# Designing a minibinder for a YbjN domain-containing protein

Target, a YbjN domain-containing protein from Gammaproteobacteria: MKRLRPLLGLAAALTLAGCASTEADTAASPAANTNAEPVVLETGAQALVDGTSPEAILELARGYGSAELETDSEGDPMITGRINGTQYVVYFYGCEAGQSCREVQFVAAWAGTDMDMEGVNRWNEETRYGKAYIDHEGDPVLEFTVNLYKGVTRANLDDTIDWWKVAMTAFEERF

Starting binder: NPKPPEGTPEWKMMQARYLKQRHFLQTRIKIGEDQLANPGDLSPEEIEQTKQRVARLKAGLARLEAAH

Structure prediction before any mutation:
């Protein structure tokens, strides 16, 4: 992982609920396939996503920056990505022979910071997204684990990745 | 704190985390080593910083493995 230290004057992000744009969509009832709107491209907002499809997760991650799907040395899926110049990795956990993984974990580390144990403790007390610690090399690490068991909507997972972006940005501002 | 018995859910959870942490360190080491093998436009200061970072990461990997 490459060392990254972007300096940012970020504007506060608006939270938008995942868009089910539309519509013109359909009820959960037996009549869900009404003809109120032509069959249009399903945005996928209501579709469930889990660890059986690393490609779906990759597609969402690519909405936030470059990302590549890889396989780690244990045969599990892995995503490497970059958001606003900062590299991160997504590890897949709870896999059966590299498939049907139950969780993902976003992780990033920074070198050359002055963040110490007190700063990490303050981060963990003050924020709700992202667990931080100082690793064996003295570098701060930010981790964020997402449970995908039984699936989440695509919109939910997209919003979760946006929170990872927010957490990375806020954490970087601490050092 | 003694490790949970091998094969238990707790052991499997700890093992999975250890393997990913080891991989994360190994990847960061490889990136640094590749930079040192092909420094390109790195300054002498950047090369020295990279050497020190790789050395720290290797020591961290050894500590992780010894604790496992």
């Amino acid at each position: 992982m490459k060392r990254l230290r972007p300096l940012l004057g970020l504007a506060a992000a608006l939270t938008l609920a995942g868009c089910a744009s539309t519509e013109a969509d359909t009820a959960a009832s037996p009549a869900a396939n009404t003809n109120a709107e032509p069959v249009v491209l399903e945005t996928g907002a209501q579709a469930l996503v889990d660890g059986t499809s690393p490609e779906a997760i990759l597609e969402l991650a690519r909405g936030y920056g470059s990302a590549e799907l890889e396989t780690d040395s244990e045969g599990d899926p892995m995503i490497t990505g970059r958001i606003n110049g900062t590299q991160y990795v997504v590890y897949f956990y709870g896999c059966e022979a590299g498939q049907s993984c139950r969780e993902v974990q976003f992780v990033a580390a920074w070198a050359g910071t002055d963040m110490d144990m007190e700063g990490v403790n303050r981060w963990n007390e003050e924020t709700r997204y992202g667990k931080a610690y100082i690793d064996h090399e003295g570098d701060p690490v930010l981790e964020f684990t997402v449970n995908l068991y039984k699936g989440v909507t695509r919109a939910n997972l997209d919003d979760t990745i946006d929170w990872w972006k927010v957490a990375m940005t806020a954490f970087e501002e601490r050092f | 704190n003694p490790k949970p018995p091998e094969g238990t859910p707790e052991w499997k959870m700890m093992q999975a985390r250890y393997l990913k942490q080891r991989h994360f360190l190994q990847t960061r080491i490889k990136i640094g080593e590749d930079q040192l093998a092909n420094p390109g436009d790195l300054s002498p200061e950047e090369i020295e910083q990279t050497k020190q970072r790789v050395a720290r990461l290797k020591a961290g990997l050894a500590r992780l493995e010894a604790a496992h």

All structures and outcomes here are computed predictions, and none has been tested by experiment.

## The target's H136 loop and its neighbors

Problem 1. Binder L25, in helix 1, rests against target E137. What does L25F do?

Solution. The modelled interaction gets stronger, and this variant becomes the baseline, the design on which further replacements are made. F25 meets target D135, H136 and E137, while binder R56 gains a salt bridge to E137. The broader ring probably covers this patch more fully.

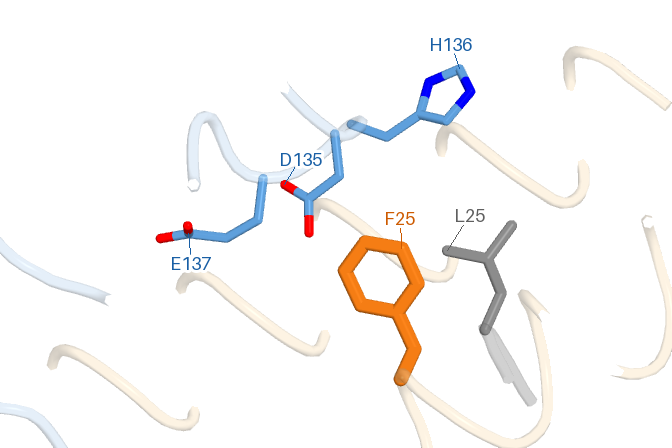
Binder L25F beside target D135, H136 and E137, with the old side chain gray, the new one orange and target residues blue. Throughout, dashed lines are the polar contacts of just the one model drawn; the description keeps to bonds found in a majority of the models.

Problem 2. Binder R53, in helix 2, only grazes target A111. How does R53Y fare?

Solution. The modelled interface deteriorates sharply, and the baseline stands. The binder has no reliable placement, so contacts cannot explain the loss.

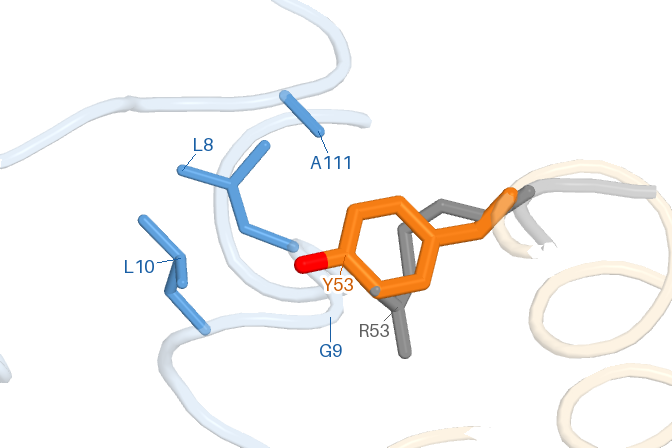
R53Y overlaid on the earlier pose, near target L8, G9, L10 and A111.

Problem 3. In helix 2, binder L57 lies against target E137, while binder R63 touches target H136 and hydrogen-bonds to its backbone. What follows from L57R/R63Y?

Solution. The pair weakens the modelled interaction and is dropped. R57 forms salt bridges with target D135 and D139, and Y63 touches H136 without the hydrogen bond. Binder R17 and Q21 lose their hydrogen bonds to target Y133. The new charge pairs may not repay these losses, though this round cannot separate the replacements.

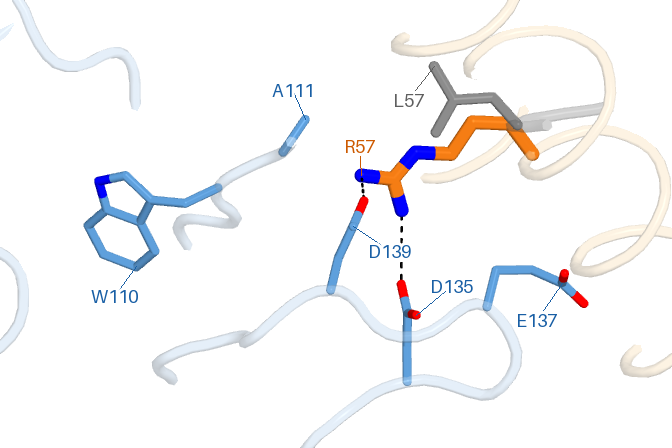
L57R near target D135, E137 and D139.

## The target's sheet and its margins

Problem 4. Binder K20, in helix 1, forms salt bridges with target D72 and D76, lies against Y91 and Y93, and hydrogen-bonds to the F92 backbone. What happens with K20Y?

Solution. The modelled interaction gets much weaker, so K20 stays. No dependable pose emerges, probably because a bulky, neutral ring cannot stand in for lysine's slender stem and positive tip.

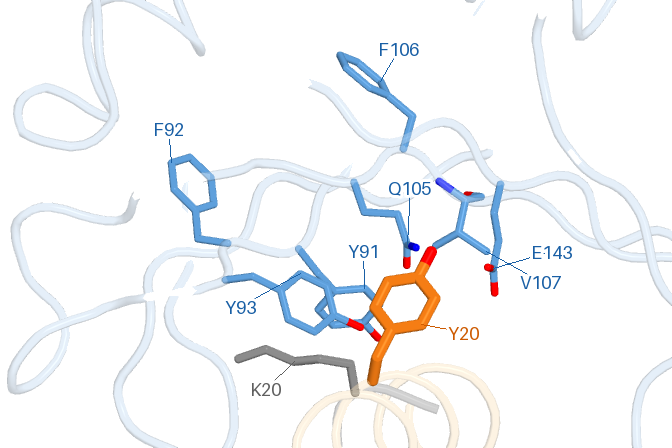
K20Y overlaid on the earlier pose, near target Y91, F92 and Y93.

Problem 5. Binder Q35, late in helix 1, has no lasting contact with the target. Does Q35M matter?

Solution. The modelled interface is essentially unchanged, and the baseline keeps Q35. Binder R53 gains a salt bridge to target D139, but methionine finds no steady partner, suggesting that this position lies outside the interface.

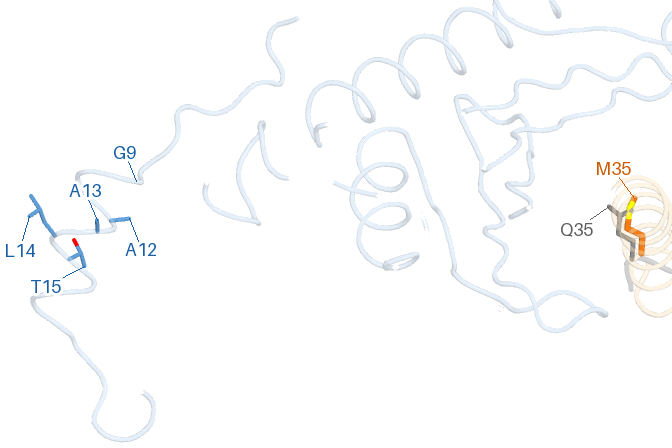
Q35M with target G9, A12, A13, L14 and T15.

Problem 6. Binder F25 covers target D135, H136 and E137, whereas binder Q49, in helix 2, makes no steady contact. What is the effect of F25L/Q49I?

Solution. The modelled interface deteriorates, and neither replacement is kept. Neither new residue holds a contact, and binder R56 loses its salt bridge to target E137. Undoing round 1 is the likely cause, although Q49I is not tested alone.

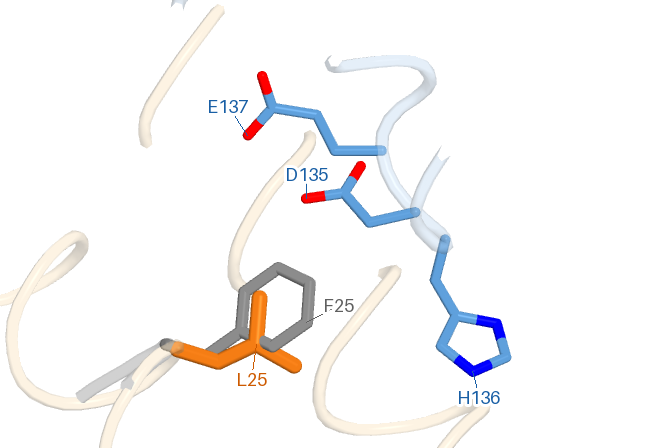
F25L beside target D135, H136 and E137.

Problem 7. In helix 1, binder R17 pairs with target E143, hydrogen-bonds to Y133 and sits near the like charge of K131. Binder I31 brushes target Q87. How does R17Q/I31T compare?

Solution. The modelled interaction holds about level, leaving the baseline in place. Q17 hydrogen-bonds to target E143, and T31 has no steady contact. Relief from charge repulsion may offset the lost salt bridge, but the replacements could also mask each other.

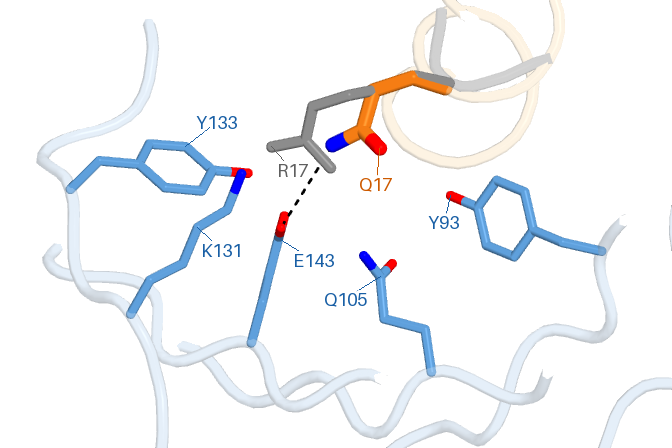
R17Q among target Q105, K131, Y133 and E143.

## The acidic patch at target E137 and D139

Problem 8. Binder F25 lies across target D135, H136 and E137, and binder R53 just reaches target A111. What does F25V/R53Y do?

Solution. The modelled interface improves, making this the new baseline. V25 touches only target E137, while Y53 settles against target A111 and D139 and hydrogen-bonds to the latter. Binder R56 now pairs with D139 and bonds to the E137 backbone.

R53Y alone is very costly in round 2, so its effect depends on position 25. Perhaps the smaller valine lets the helices settle so that tyrosine fits. F25V is not tested alone.

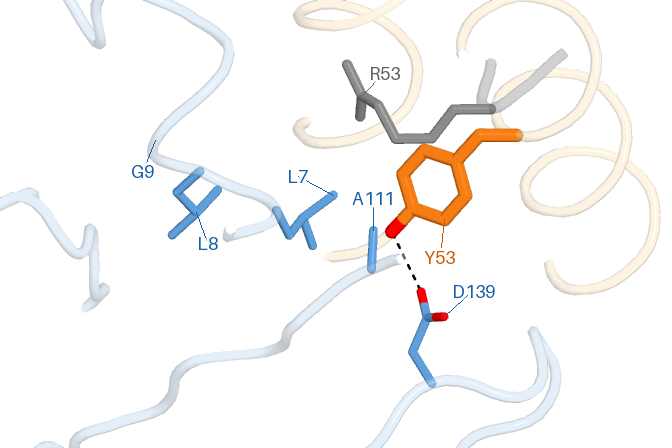
R53Y near target L7, A111 and D139.

Problem 9. Binder R56, in helix 2, has a salt bridge to target D139 and a hydrogen bond to the E137 backbone. What comes of R56S?

Solution. With serine the modelled interaction gets weaker, so R56 remains. S56 scarcely reaches target E137, and seems too short to replace arginine's bonds, besides lacking its charge.

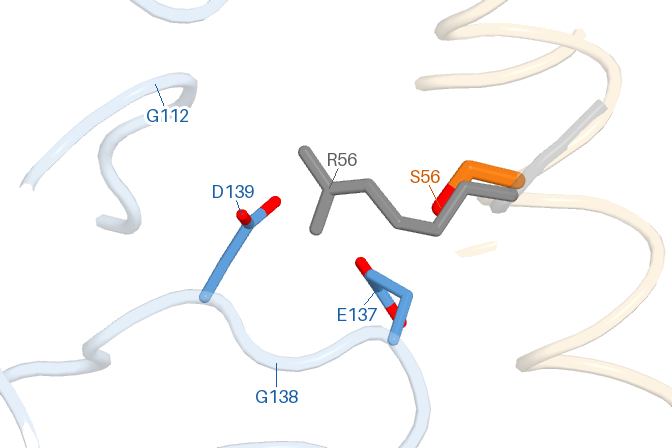
R56S near target E137, G138 and D139.

Problem 10. Binder L57 rests on target E137. How does L57N fare?

Solution. The modelled interface deteriorates, and leucine is retained. N57 still touches E137, but binder Y53 loses its hydrogen bond to target D139, and binder F24 loses contact with target A108. Together with round 3, this suggests that a nonpolar side chain here supports the surrounding contacts.

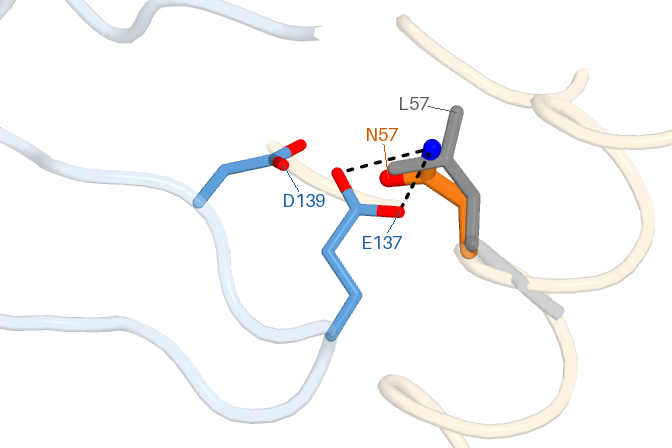
L57N beside target E137 and D139.

Problem 11. Binder V25 also lies against target E137. What happens with V25H?

Solution. A weaker modelled interaction leaves V25 in the baseline. H25 keeps the contact and adds a hydrogen bond to E137, so the contacts do not explain the decline. As in round 2, a ring here may combine poorly with binder Y53.

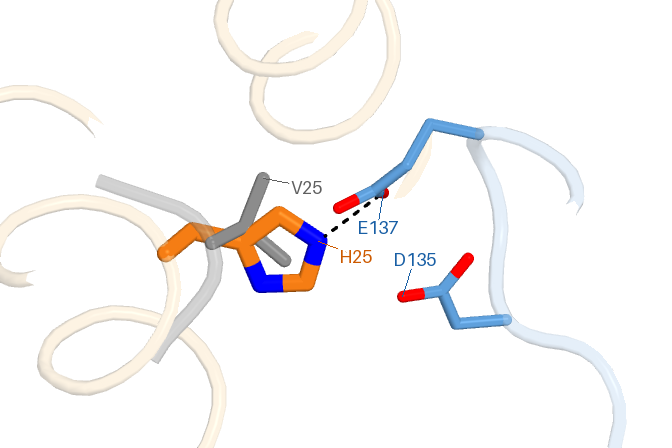
V25H beside target D135 and E137.

## The face around target Y91 and the H136 rim

Problem 12. Binder F24, in helix 1, sits on target V89, Y91, V107, A108 and A109, with a backbone hydrogen bond to Y91. What is the effect of F24W?

Solution. The modelled interface deteriorates severely, and F24 stays. The binder can no longer be placed with confidence. This largely nonpolar patch probably fits phenylalanine too closely to admit the larger tryptophan.

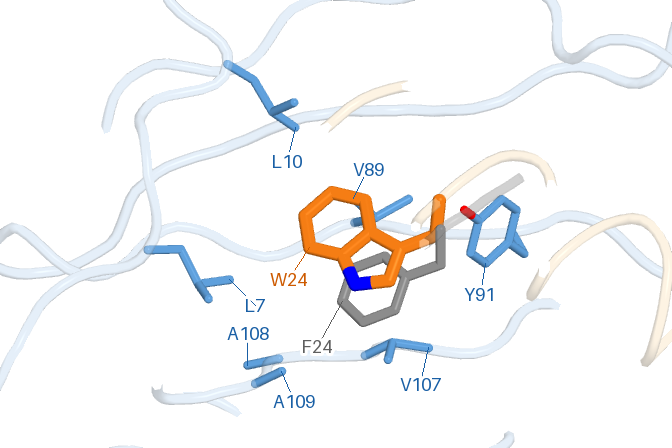
F24W among target V89, Y91, V107, A108 and A109.

Problem 13. Binder R63 touches target H136 and bonds to its backbone. What does R63Y do on its own?

Solution. Little changes in the strength of the modelled interaction, and the baseline keeps R63. Y63 lies against H136 without the hydrogen bond, which therefore seems dispensable. This points to L57R as the liability in round 3, although the baseline differs.

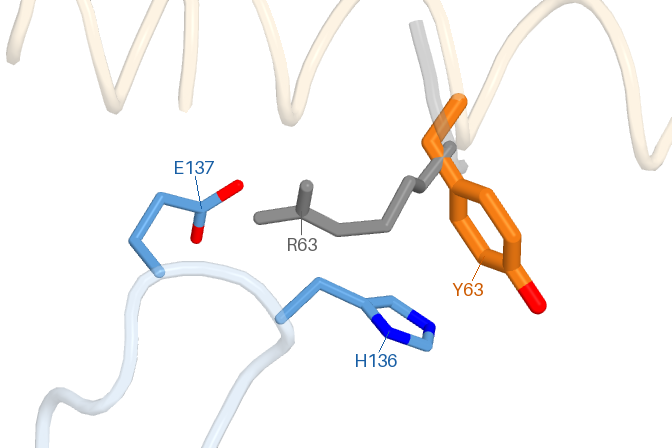
R63Y beside target H136 and E137.

Problem 14. Binder K20 still bridges target D72 and D76 and contacts Y91, F92 and Y93. Binder I31 now has no steady contact. What follows from K20E/I31W?

Solution. The modelled interaction becomes far weaker, and both replacements are discarded. No trustworthy pose is found. Glutamate would put a negative charge beside two target aspartates, making repulsion a likely cause, though I31W may contribute.

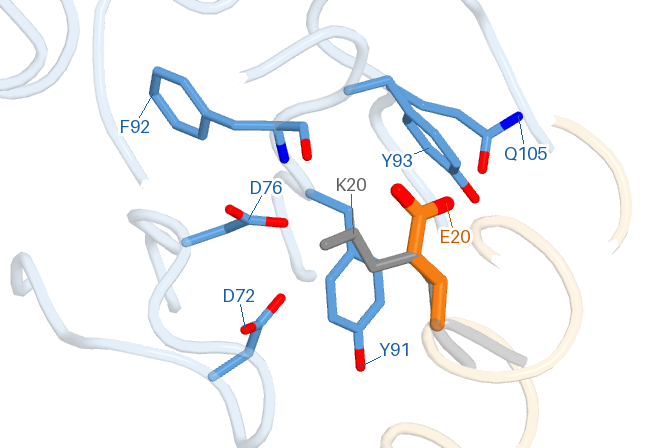
K20E overlaid on the earlier pose, near target D72, D76, Y91 and Y93.

Problem 15. Binder G60, in helix 2, lightly touches target H136 and E137. How does G60N compare?

Solution. The modelled interface deteriorates greatly, so glycine remains. N60 presses on both residues and hydrogen-bonds to E137, but the binder shifts. Binder H23 loses target D72, and binder V25 and R56 lose contacts with E137. Having no side chain probably lets the helix approach this loop closely.

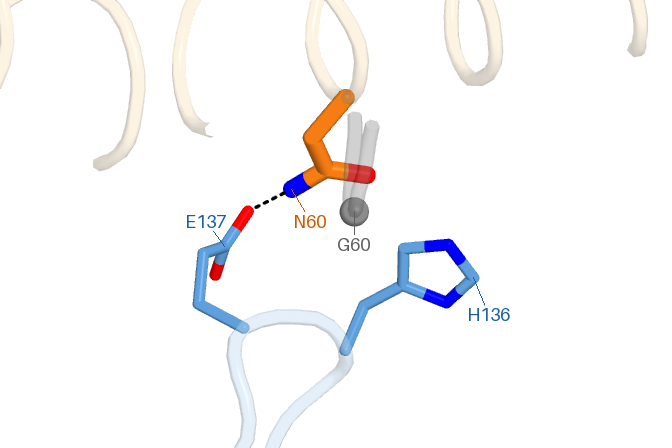
G60N beside target H136 and E137.

Problem 16. Binder T27, one helical turn from F24, holds no steady target contact. What comes of T27L?

Solution. Leucine strengthens the modelled interaction and joins the baseline. L27 only skims target T80 and V89. It may extend the nonpolar surface around binder F24, though such light contacts are a thin explanation.

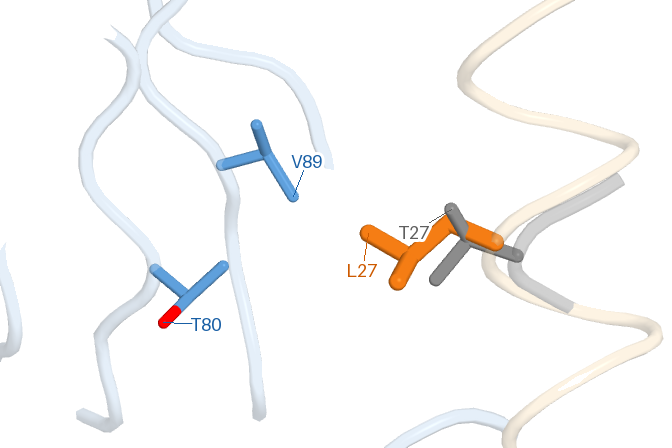
T27L near target T80 and V89.

Problem 17. Binder L64, in helix 2, leans on target H136. What does L64R do?

Solution. The modelled interface improves, and R64 is kept. It preserves the H136 contact and adds a salt bridge to target E137, while binder R28 gives up its own bridge to E137 and meets target A109. Arginine probably suits this spot because its stem can pack while its tip reaches the acid.

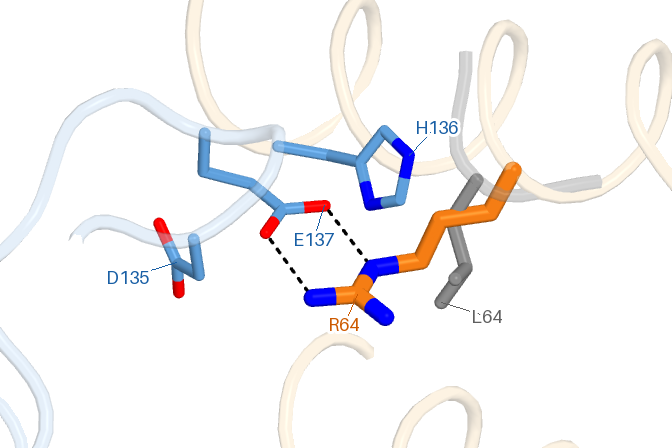
L64R beside target D135, H136 and E137.

## The whole interface

The best design carries L25V/T27L/R53Y/L64R, and its modelled interaction is far stronger than the starting binder's.

Its sequence: NPKPPEGTPEWKMMQARYLKQRHFVQLRIKIGEDQLANPGDLSPEEIEQTKQYVARLKAGLARREAAH

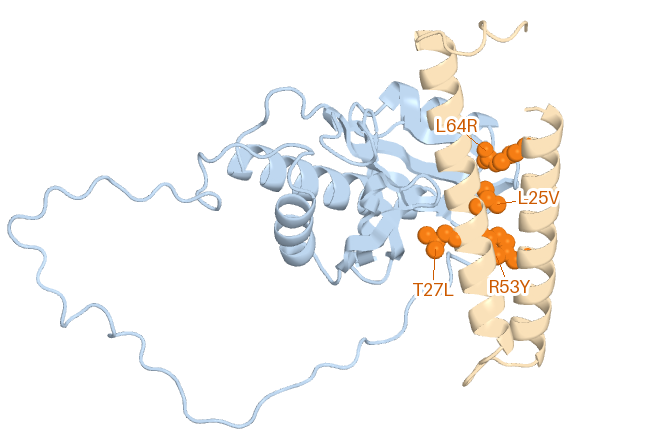
The final complex, with the target pale blue, the binder pale orange and side chains that differ from the start as orange spheres.

On binder helix 1, the predictions favor lysine at 20 for target D72 and D76, and phenylalanine at 24 for the nonpolar face of the sheet, with leucine nearby at 27. Binder H23 on target Y91, and binder R28 on target D135 and D139, also form part of the interface but are never varied.

On helix 2, they favor arginines at 56 and 64 for target D139 and E137, leucine at 57 and glycine at 60. Tyrosine at 53 is favored together with a small valine at 25.

The predictions argue against an aromatic or acidic residue at binder position 20, a larger ring at 24, a ring at 25 alongside Y53, a short side chain at 56, polar residues at 57 and added bulk at 60, even when the replacement brings a new hydrogen bond or salt bridge.